# Antibody Fv design against a Campylobacter RelE/ParE family protein

The binder covers a largely helical surface of the target, a RelE/ParE family plasmid stabilization system protein from Campylobacter. This surface has a hydrophobic middle with acidic side chains on either side.

Target sequence: MQIIYNDKFNRRTDEIISFIWQDSPARALKFYDDLLETIERVAYMPRKHRKSTTANDERIRDLIFKKYVIPFLIDEENDTIEILSIYGRNLP

Starting antibody Fv: VH: EVQLVQSGAEVKKPGSSVKVSCKASGGTFAFYVISWVRQAPGQGLEWMGGILTSVGTPNYAQKFQGRVTITADESTSTAYMELSSLRSEDTAVYYCARYKVARFDLDSWGQGTLVTVSS VL: NFMLTQPHSVSESPGKTVTISCTRSSGESFRYRVYWYQQRPGSAPTTVIYRYNKRPSGVPDRFSGSIDSSSNSASLTISGLKTEDEADYYCQSIDYAGEEMVFGGGTKLTVL

Folding the sequences together gives this model.
Amino acid sequence: MQIIYNDKFNRRTDEIISFIWQDSPARALKFYDDLLETIERVAYMPRKHRKSTTANDERIRDLIFKKYVIPFLIDEENDTIEILSIYGRNLP
Amino acid sequence: EVQLVQSGAEVKKPGSSVKVSCKASGGTFAFYVISWVRQAPGQGLEWMGGILTSVGTPNYAQKFQGRVTITADESTSTAYMELSSLRSEDTAVYYCARYKVARFDLDSWGQGTLVTVSS
Amino acid sequence: NFMLTQPHSVSESPGKTVTISCTRSSGESFRYRVYWYQQRPGSAPTTVIYRYNKRPSGVPDRFSGSIDSSSNSASLTISGLKTEDEADYYCQSIDYAGEEMVFGGGTKLTVL
């Protein structure tokens, strides 16, 4: 499946990476590489991931990466996965 | 569409300094690294350093540590590269380029600034 | 610290396919950090491939990139060669330890 990155995901990722960069450019580079690697693995078994608790759509799943939640949309008709956003994880 | 516009060509004497500007127009300045790359006549591309514009923290190539100073002014969307203690081998075209911090892929290049160091 | 090695020159006829290699000398394998730039004589470089296999908007789909982790190399492939493709091509990656951009030596592509 082809992965498409939504503008919201890109913008929020830029903010997160810039924050890490203040402490260490090396940590920021590694964080982004690890993030991309984790996202690329989604195409292997996309429905294995948790259904979104905030979206009323079975095609939307959540990827957990470190303290972040990454919602993505599975579009089987177009053979694509769209990465929708990234945000900090709030646990009950 | 973002354009990077650099300052004009300069002729310098050995031992002096040069300061090249790179102005981003038509786009955002934050969350980009402005990188400086030079090319001596007939030679390849050589990275000198870069600066993350939203933070103002520069990163320098080891070869240029101590001779190069890279700064950014968010209010004017302009980055600067200053190279000191110039030698004849510093004669080159100096490019600025920008890339998104998260991707580290250069997405636009300035037109280049020829710096000639001659006695 | 590592180096990126490219062939000094390559040539091929219009309409054919050429592949330009970029081999990392040592250290960890490439991950996603392979970028390709095209530079025509007298011009600034332009990005033709980023993140190893992605094309910027406006770059024809006859340009493609790939990585071979087993040989620690990356490749730029140009199919359907046109005379306008005659240029110098540079690969680039990042040294995490030194936090530096590393460029290959460049490859002169001649289209005959």

All structures and effects on binding described here are computed, not measured. Numbering is sequential along each chain.

At the start, the heavy chain covers target Ile17, Ser18, Trp21 and Gln22 and forms a salt bridge with target Asp14. The light chain covers target Pro25 and Ala26 and pairs arginines with target Asp33, Asp34 and Glu37. Both chains touch target Leu29.

Variant 1. With light-chain Ile94 to Phe and Gly98 to Asn, both in CDR-L3, the binder is predicted to be tighter than the starting design. Isoleucine touches only target Leu29, whereas the larger ring also reaches Pro25 and Ala26, and light-chain Tyr96 gains contact with target Ala26. Neither glycine nor asparagine holds a contact, so fuller coverage of this nonpolar patch is the likelier explanation, though the substitutions are not separated. Both carry forward into the running best.

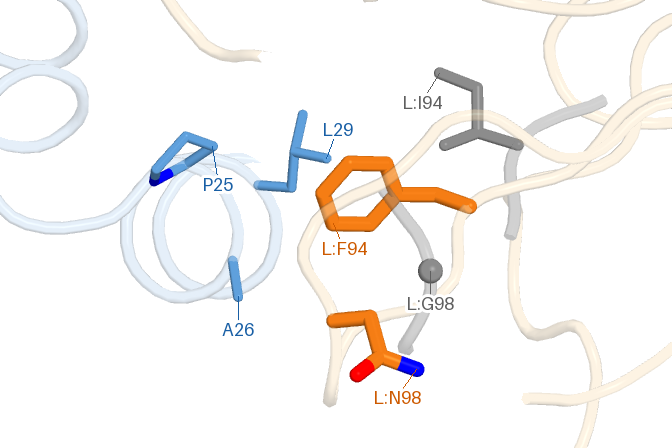
Light-chain Ile94 to Phe and Gly98 to Asn with target Pro25, Ala26 and Leu29, showing old side chains in gray, new ones in orange and target residues in blue. These views use one predicted model apiece and draw its polar contacts as dashes; a bond that most other predictions lack is treated as absent in the text.

Variant 2. For heavy-chain Ala30 to Ser, predicted affinity stays level with the running best. Neither side chain at this CDR-H1 position engages the target consistently, so the added hydroxyl appears to have no partner there. Alanine stays.

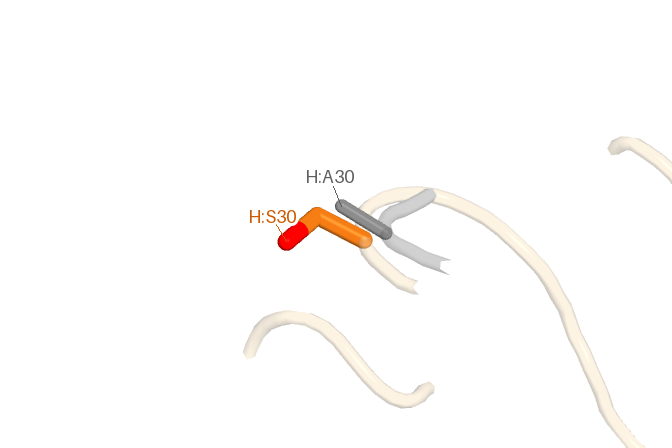
Heavy-chain Ala30 to Ser, with no target residue near enough to draw.

Variant 3. The heavy-chain Val55 to Tyr variant is expected to bind more avidly than the running best. From CDR-H2, valine reaches only target Gln22, while tyrosine lies against Ser18, Phe19 and Gln22. Nearby heavy-chain Thr57 also picks up target Gln22. The aromatic ring probably helps by spanning neighboring turns of the helix. Tyrosine carries forward.

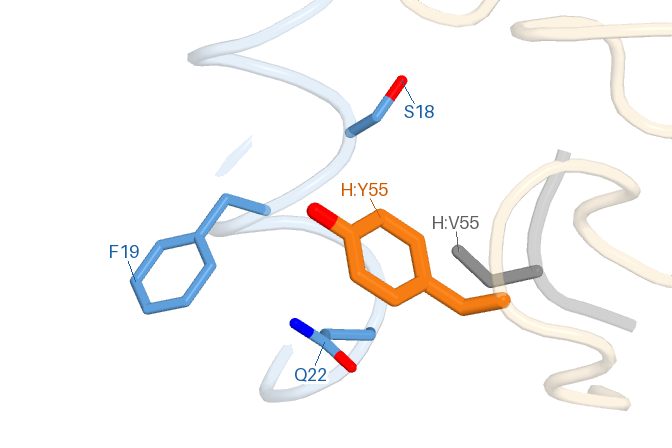
Heavy-chain Val55 to Tyr with target Ser18, Phe19 and Gln22.

Variant 4. Once heavy-chain Tyr55 to Lys and Lys100 to Asp are introduced, the modelled interaction weakens relative to the running best. The new lysine keeps target Gln22 but gives up Ser18 and Phe19. In CDR-H3, aspartate replaces a salt bridge to target Asp14 with a nearby like charge. Lost packing and repulsion could each contribute, and neither substitution is kept.

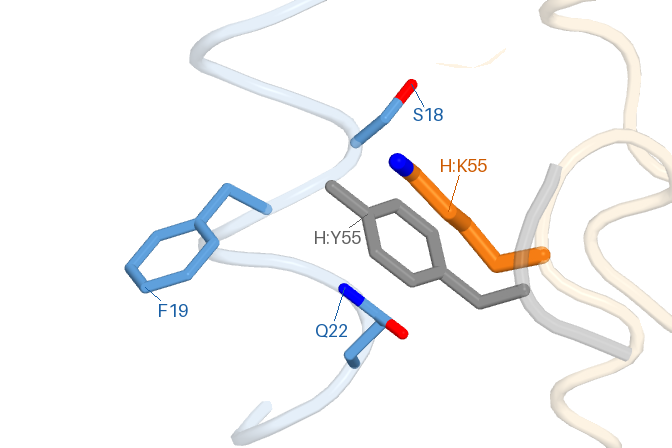
Heavy-chain Tyr55 to Lys with target Ser18, Phe19 and Gln22.

Variant 5. With heavy-chain Tyr55 to Lys and Lys100 to Asp joined by light-chain Arg33 to Leu, the binder is predicted to underperform the running best by a wide margin. The CDR-L1 arginine forms a salt bridge with target Asp33 and a hydrogen bond to the backbone of target Leu29. Leucine rests against target Leu29, Tyr32 and Asp33 but can make neither bond. Heavy-chain Phe31 and Leu52 also lose contacts, while heavy-chain Lys55 finds target Asp23 and light-chain Tyr32 gains contacts. The steeper fall than in variant 4 suggests that the arginine matters, at least in this background. Nothing is kept.

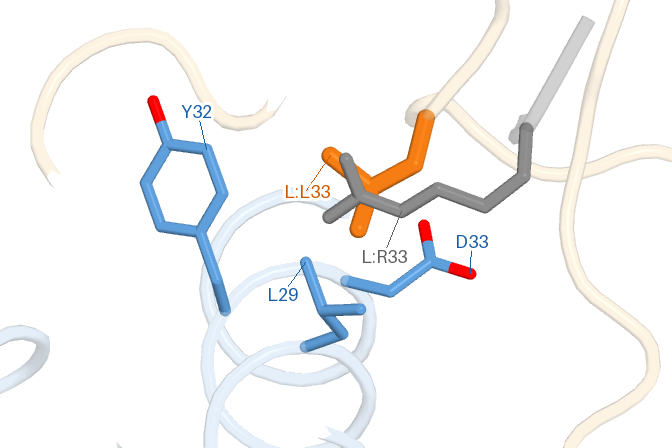
Light-chain Arg33 to Leu with target Leu29, Tyr32 and Asp33.

Variant 6. Light-chain Phe30 to Tyr leaves predicted binding on par with the running best. The CDR-L1 phenylalanine has no lasting contact, whereas tyrosine touches target Asp33 and hydrogen-bonds to Asp34. Meanwhile heavy-chain Val101 loses target Trp21, which may offset the gain. Phenylalanine stays.

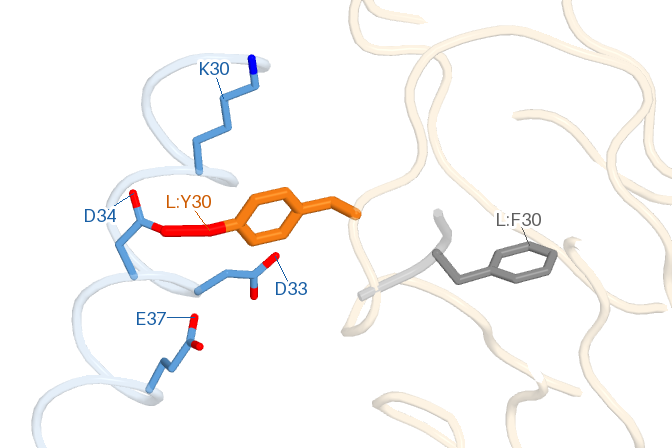
Light-chain Phe30 to Tyr, with the old binder laid onto the new pose, beside target Lys30, Asp33, Asp34 and Glu37.

Variant 7. For heavy-chain Tyr99 to Ala, Lys100 to His and Ala102 to Thr, all in CDR-H3, computed affinity rises above the running best. Removing the tyrosine gives up a glancing contact with target Trp21, which heavy-chain Val101 also leaves. Histidine stays against target Asp14, with a hydrogen bond replacing the salt bridge. Threonine keeps target Tyr32 and adds Ile17, plausibly because its branched side chain fills more space than alanine. No substitution can be credited alone, and all three carry forward.

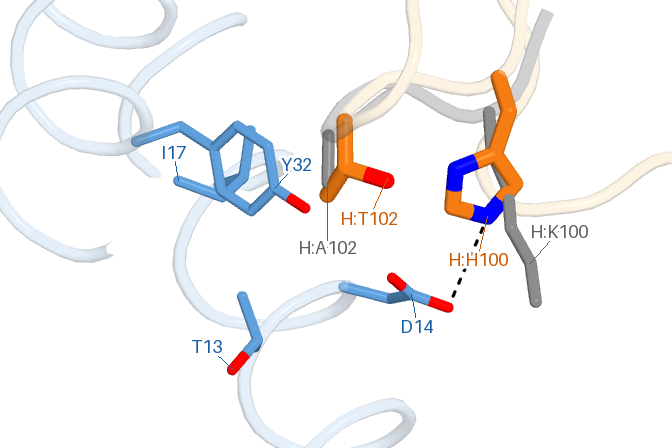
Heavy-chain Ala102 to Thr and Lys100 to His with target Thr13, Asp14, Ile17 and Tyr32.

Variant 8. The variant combining heavy-chain Phe104 to Gln with light-chain Phe30 to Tyr is expected to bind about as well as the running best. Glutamine in CDR-H3 preserves the contact with target Leu29 and adds Trp21, suggesting that a ring is not essential here. The tyrosine finds no stable partner this time, and light-chain Arg31 and Tyr32 lose their bonds to target Glu37. Neither substitution is adopted.

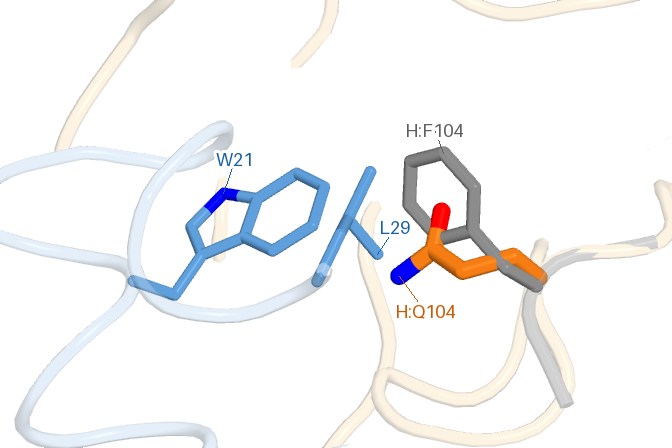
Heavy-chain Phe104 to Gln with target Trp21 and Leu29.

Variant 9. Once heavy-chain Arg103 to Thr and Phe104 to Gln are introduced with light-chain Phe30 to Tyr, modelled binding remains about that of the running best. The arginine, initially hydrogen-bonded to target Asn10, has no persistent contact in the running best, and threonine only grazes target Tyr32, so little seems at stake. Glutamine again meets target Trp21 and Leu29, and the new tyrosine stays unengaged. None is kept.

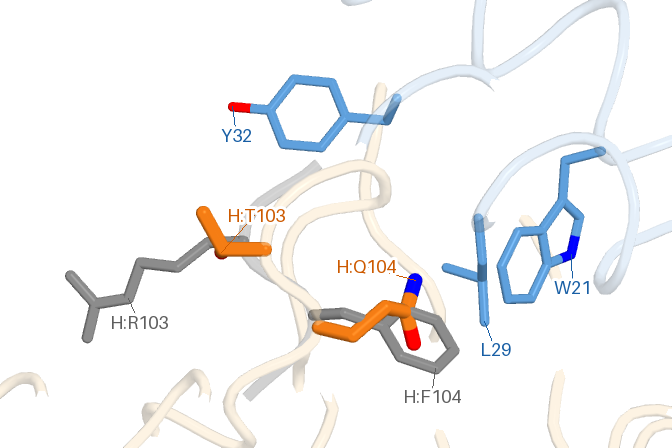
Heavy-chain Phe104 to Gln and Arg103 to Thr with target Trp21, Leu29 and Tyr32.

Variant 10. With heavy-chain Thr57 to Ala and light-chain Phe30 to Tyr and Met101 to Trp included, the binder is predicted to track the running best closely. Alanine keeps target Gln22 and adds Trp21. Tryptophan in CDR-L3 reaches target Leu29, which methionine does not, and tyrosine adds no contact. Other contacts shift both ways, with light-chain Arg33 losing its hydrogen bond to the target backbone, so the changes may cancel. The running best stands.

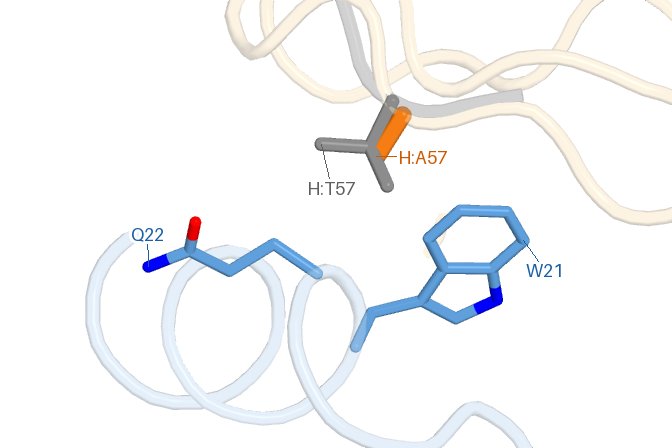
Heavy-chain Thr57 to Ala with target Trp21 and Gln22.

Variant 11. Heavy-chain Pro58 to Thr, with light-chain Phe30 to Tyr and Met101 to Trp, gives computed binding on par with the running best. None of the old side chains holds a target contact. Threonine in CDR-H2 brushes target Trp21, tryptophan meets target Leu29, and tyrosine remains unengaged. Heavy-chain Phe104 loses target Leu29, so coverage there may simply change hands. All three are set aside.

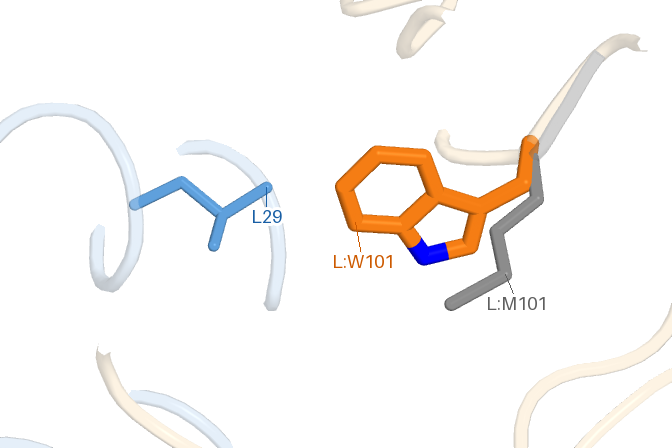
Light-chain Met101 to Trp with target Leu29.

Variant 12. For heavy-chain Phe104 to Gln with light-chain Val34 to Ala, expected affinity stays level with the running best. Glutamine once more adds target Trp21 to the Leu29 contact without evident benefit. Neither valine nor alanine at the CDR-L1 position engages the target. Neither substitution carries forward.

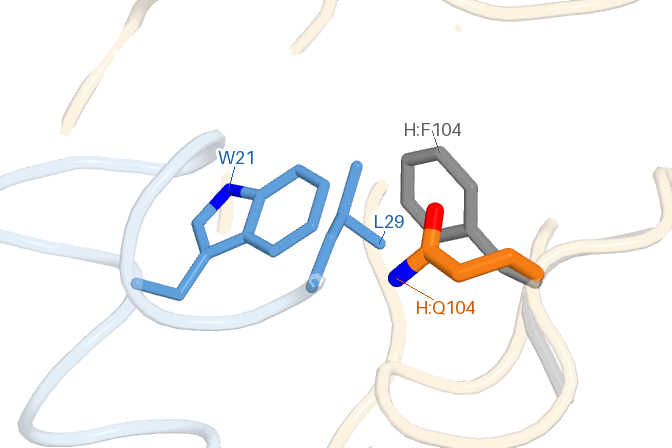
Heavy-chain Phe104 to Gln beside target Trp21 and Leu29.

Variant 13. The variant with light-chain Met101 to Trp alone is predicted to bind about as well as the running best. Tryptophan again gains target Leu29, and heavy-chain Asn59 replaces light-chain Glu99 against target Pro25. Heavy-chain His100 loses its packing against target Asp14 and light-chain Arg33 its bond to the target backbone, so the extra bulk appears only to redistribute contacts. Methionine stays.

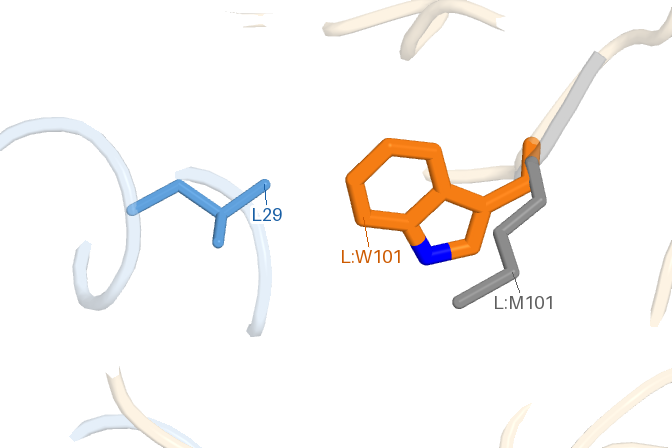
Light-chain Met101 to Trp beside target Leu29.

Variant 14. Once light-chain Phe30 to Tyr is introduced alone into the current running best, the modelled interaction keeps about the same strength. Neither ring settles on the target, so the hydrogen bond of variant 6 looks unreliable. Heavy-chain Phe104 gains target Trp21, while light-chain Arg31 and Arg33 lose some contact. Phenylalanine stays.

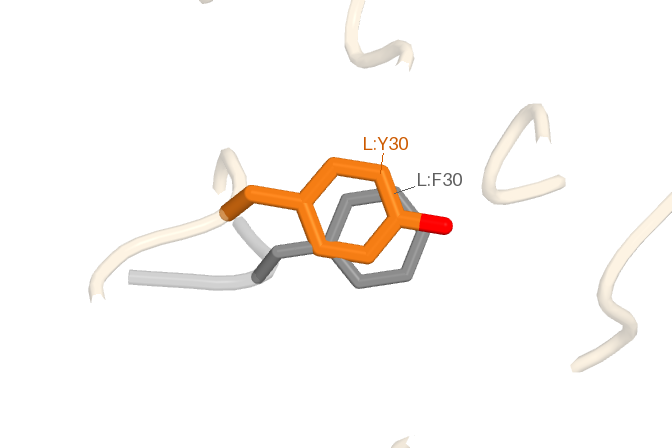
Light-chain Phe30 to Tyr, with no target residue close enough to show.

Variant 15. With light-chain Arg31 to Lys included, binding is expected to track the running best closely. The CDR-L1 arginine lies against target Asp33 and forms salt bridges with Asp34 and Glu37, whereas lysine merely skims Glu37. Relief of repulsion from target Lys30 may compensate, but the contacts do not fully explain the result. Arginine stays.

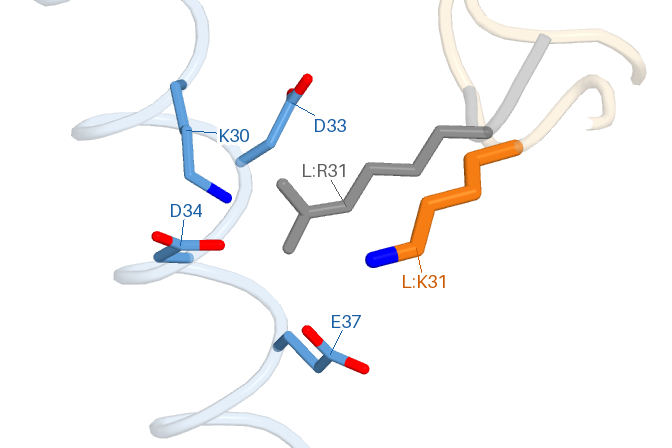
Light-chain Arg31 to Lys with target Lys30, Asp33, Asp34 and Glu37.

Variant 16. Heavy-chain Leu52 to Asn with light-chain Tyr96 to Arg leaves predicted binding on par with the running best. The CDR-H2 leucine touches target Ser18, Trp21 and Gln22, while asparagine keeps Trp21 and hydrogen-bonds to the Ser18 backbone. The CDR-L3 tyrosine covers target Ala26 and Leu29, but arginine scarcely reaches Ala26. The new bond, and a contact gained between heavy-chain Phe104 and target Trp21, may balance the lost packing. Neither substitution is kept.

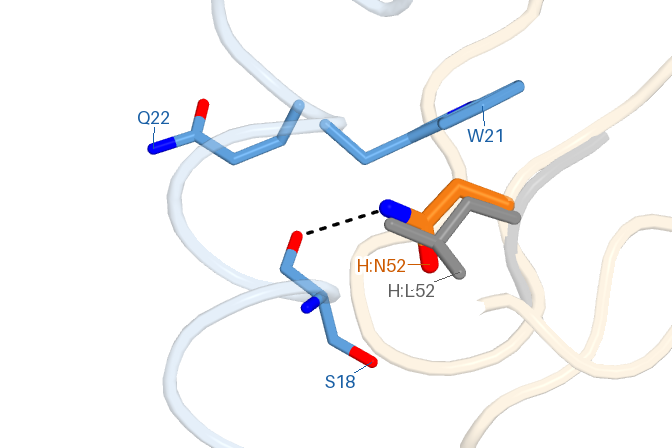
Heavy-chain Leu52 to Asn with target Ser18, Trp21 and Gln22.

The overall best is variant 7, which carries light-chain Phe94 and Asn98 and heavy-chain Tyr55, Ala99, His100 and Thr102. It is predicted to bind far better than the start, and its interface is modelled with confidence.

Final design: VH: EVQLVQSGAEVKKPGSSVKVSCKASGGTFAFYVISWVRQAPGQGLEWMGGILTSYGTPNYAQKFQGRVTITADESTSTAYMELSSLRSEDTAVYYCARAHVTRFDLDSWGQGTLVTVSS VL: NFMLTQPHSVSESPGKTVTISCTRSSGESFRYRVYWYQQRPGSAPTTVIYRYNKRPSGVPDRFSGSIDSSSNSASLTISGLKTEDEADYYCQSFDYANEEMVFGGGTKLTVL

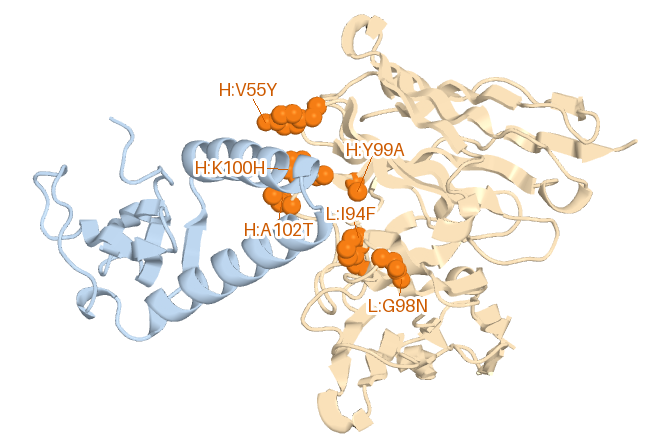
The whole final complex, with the target in pale blue, the binder in pale orange and side chains that differ from the start as orange spheres.

Against this target, the predictions favor broader packing with polar partners for the acidic flanks. The clearest case is an aromatic ring at heavy-chain 55, across target Ser18, Phe19 and Gln22. Grouped substitutions also support phenylalanine at light-chain 94 over target Ala26 and Leu29, threonine at heavy-chain 102 against target Ile17 and Tyr32, and a hydrogen-bonding or positive side chain at heavy-chain 100 facing target Asp14. The predictions favor keeping light-chain Arg33 paired with target Asp33. They disfavor combining lysine at heavy-chain 55 with aspartate at heavy-chain 100, especially when leucine also replaces that arginine. The substitutions tried at heavy-chain 30, 103 and 104 and light-chain 30, 31 and 101 are tolerated but bring no predicted gain, even when they add contacts.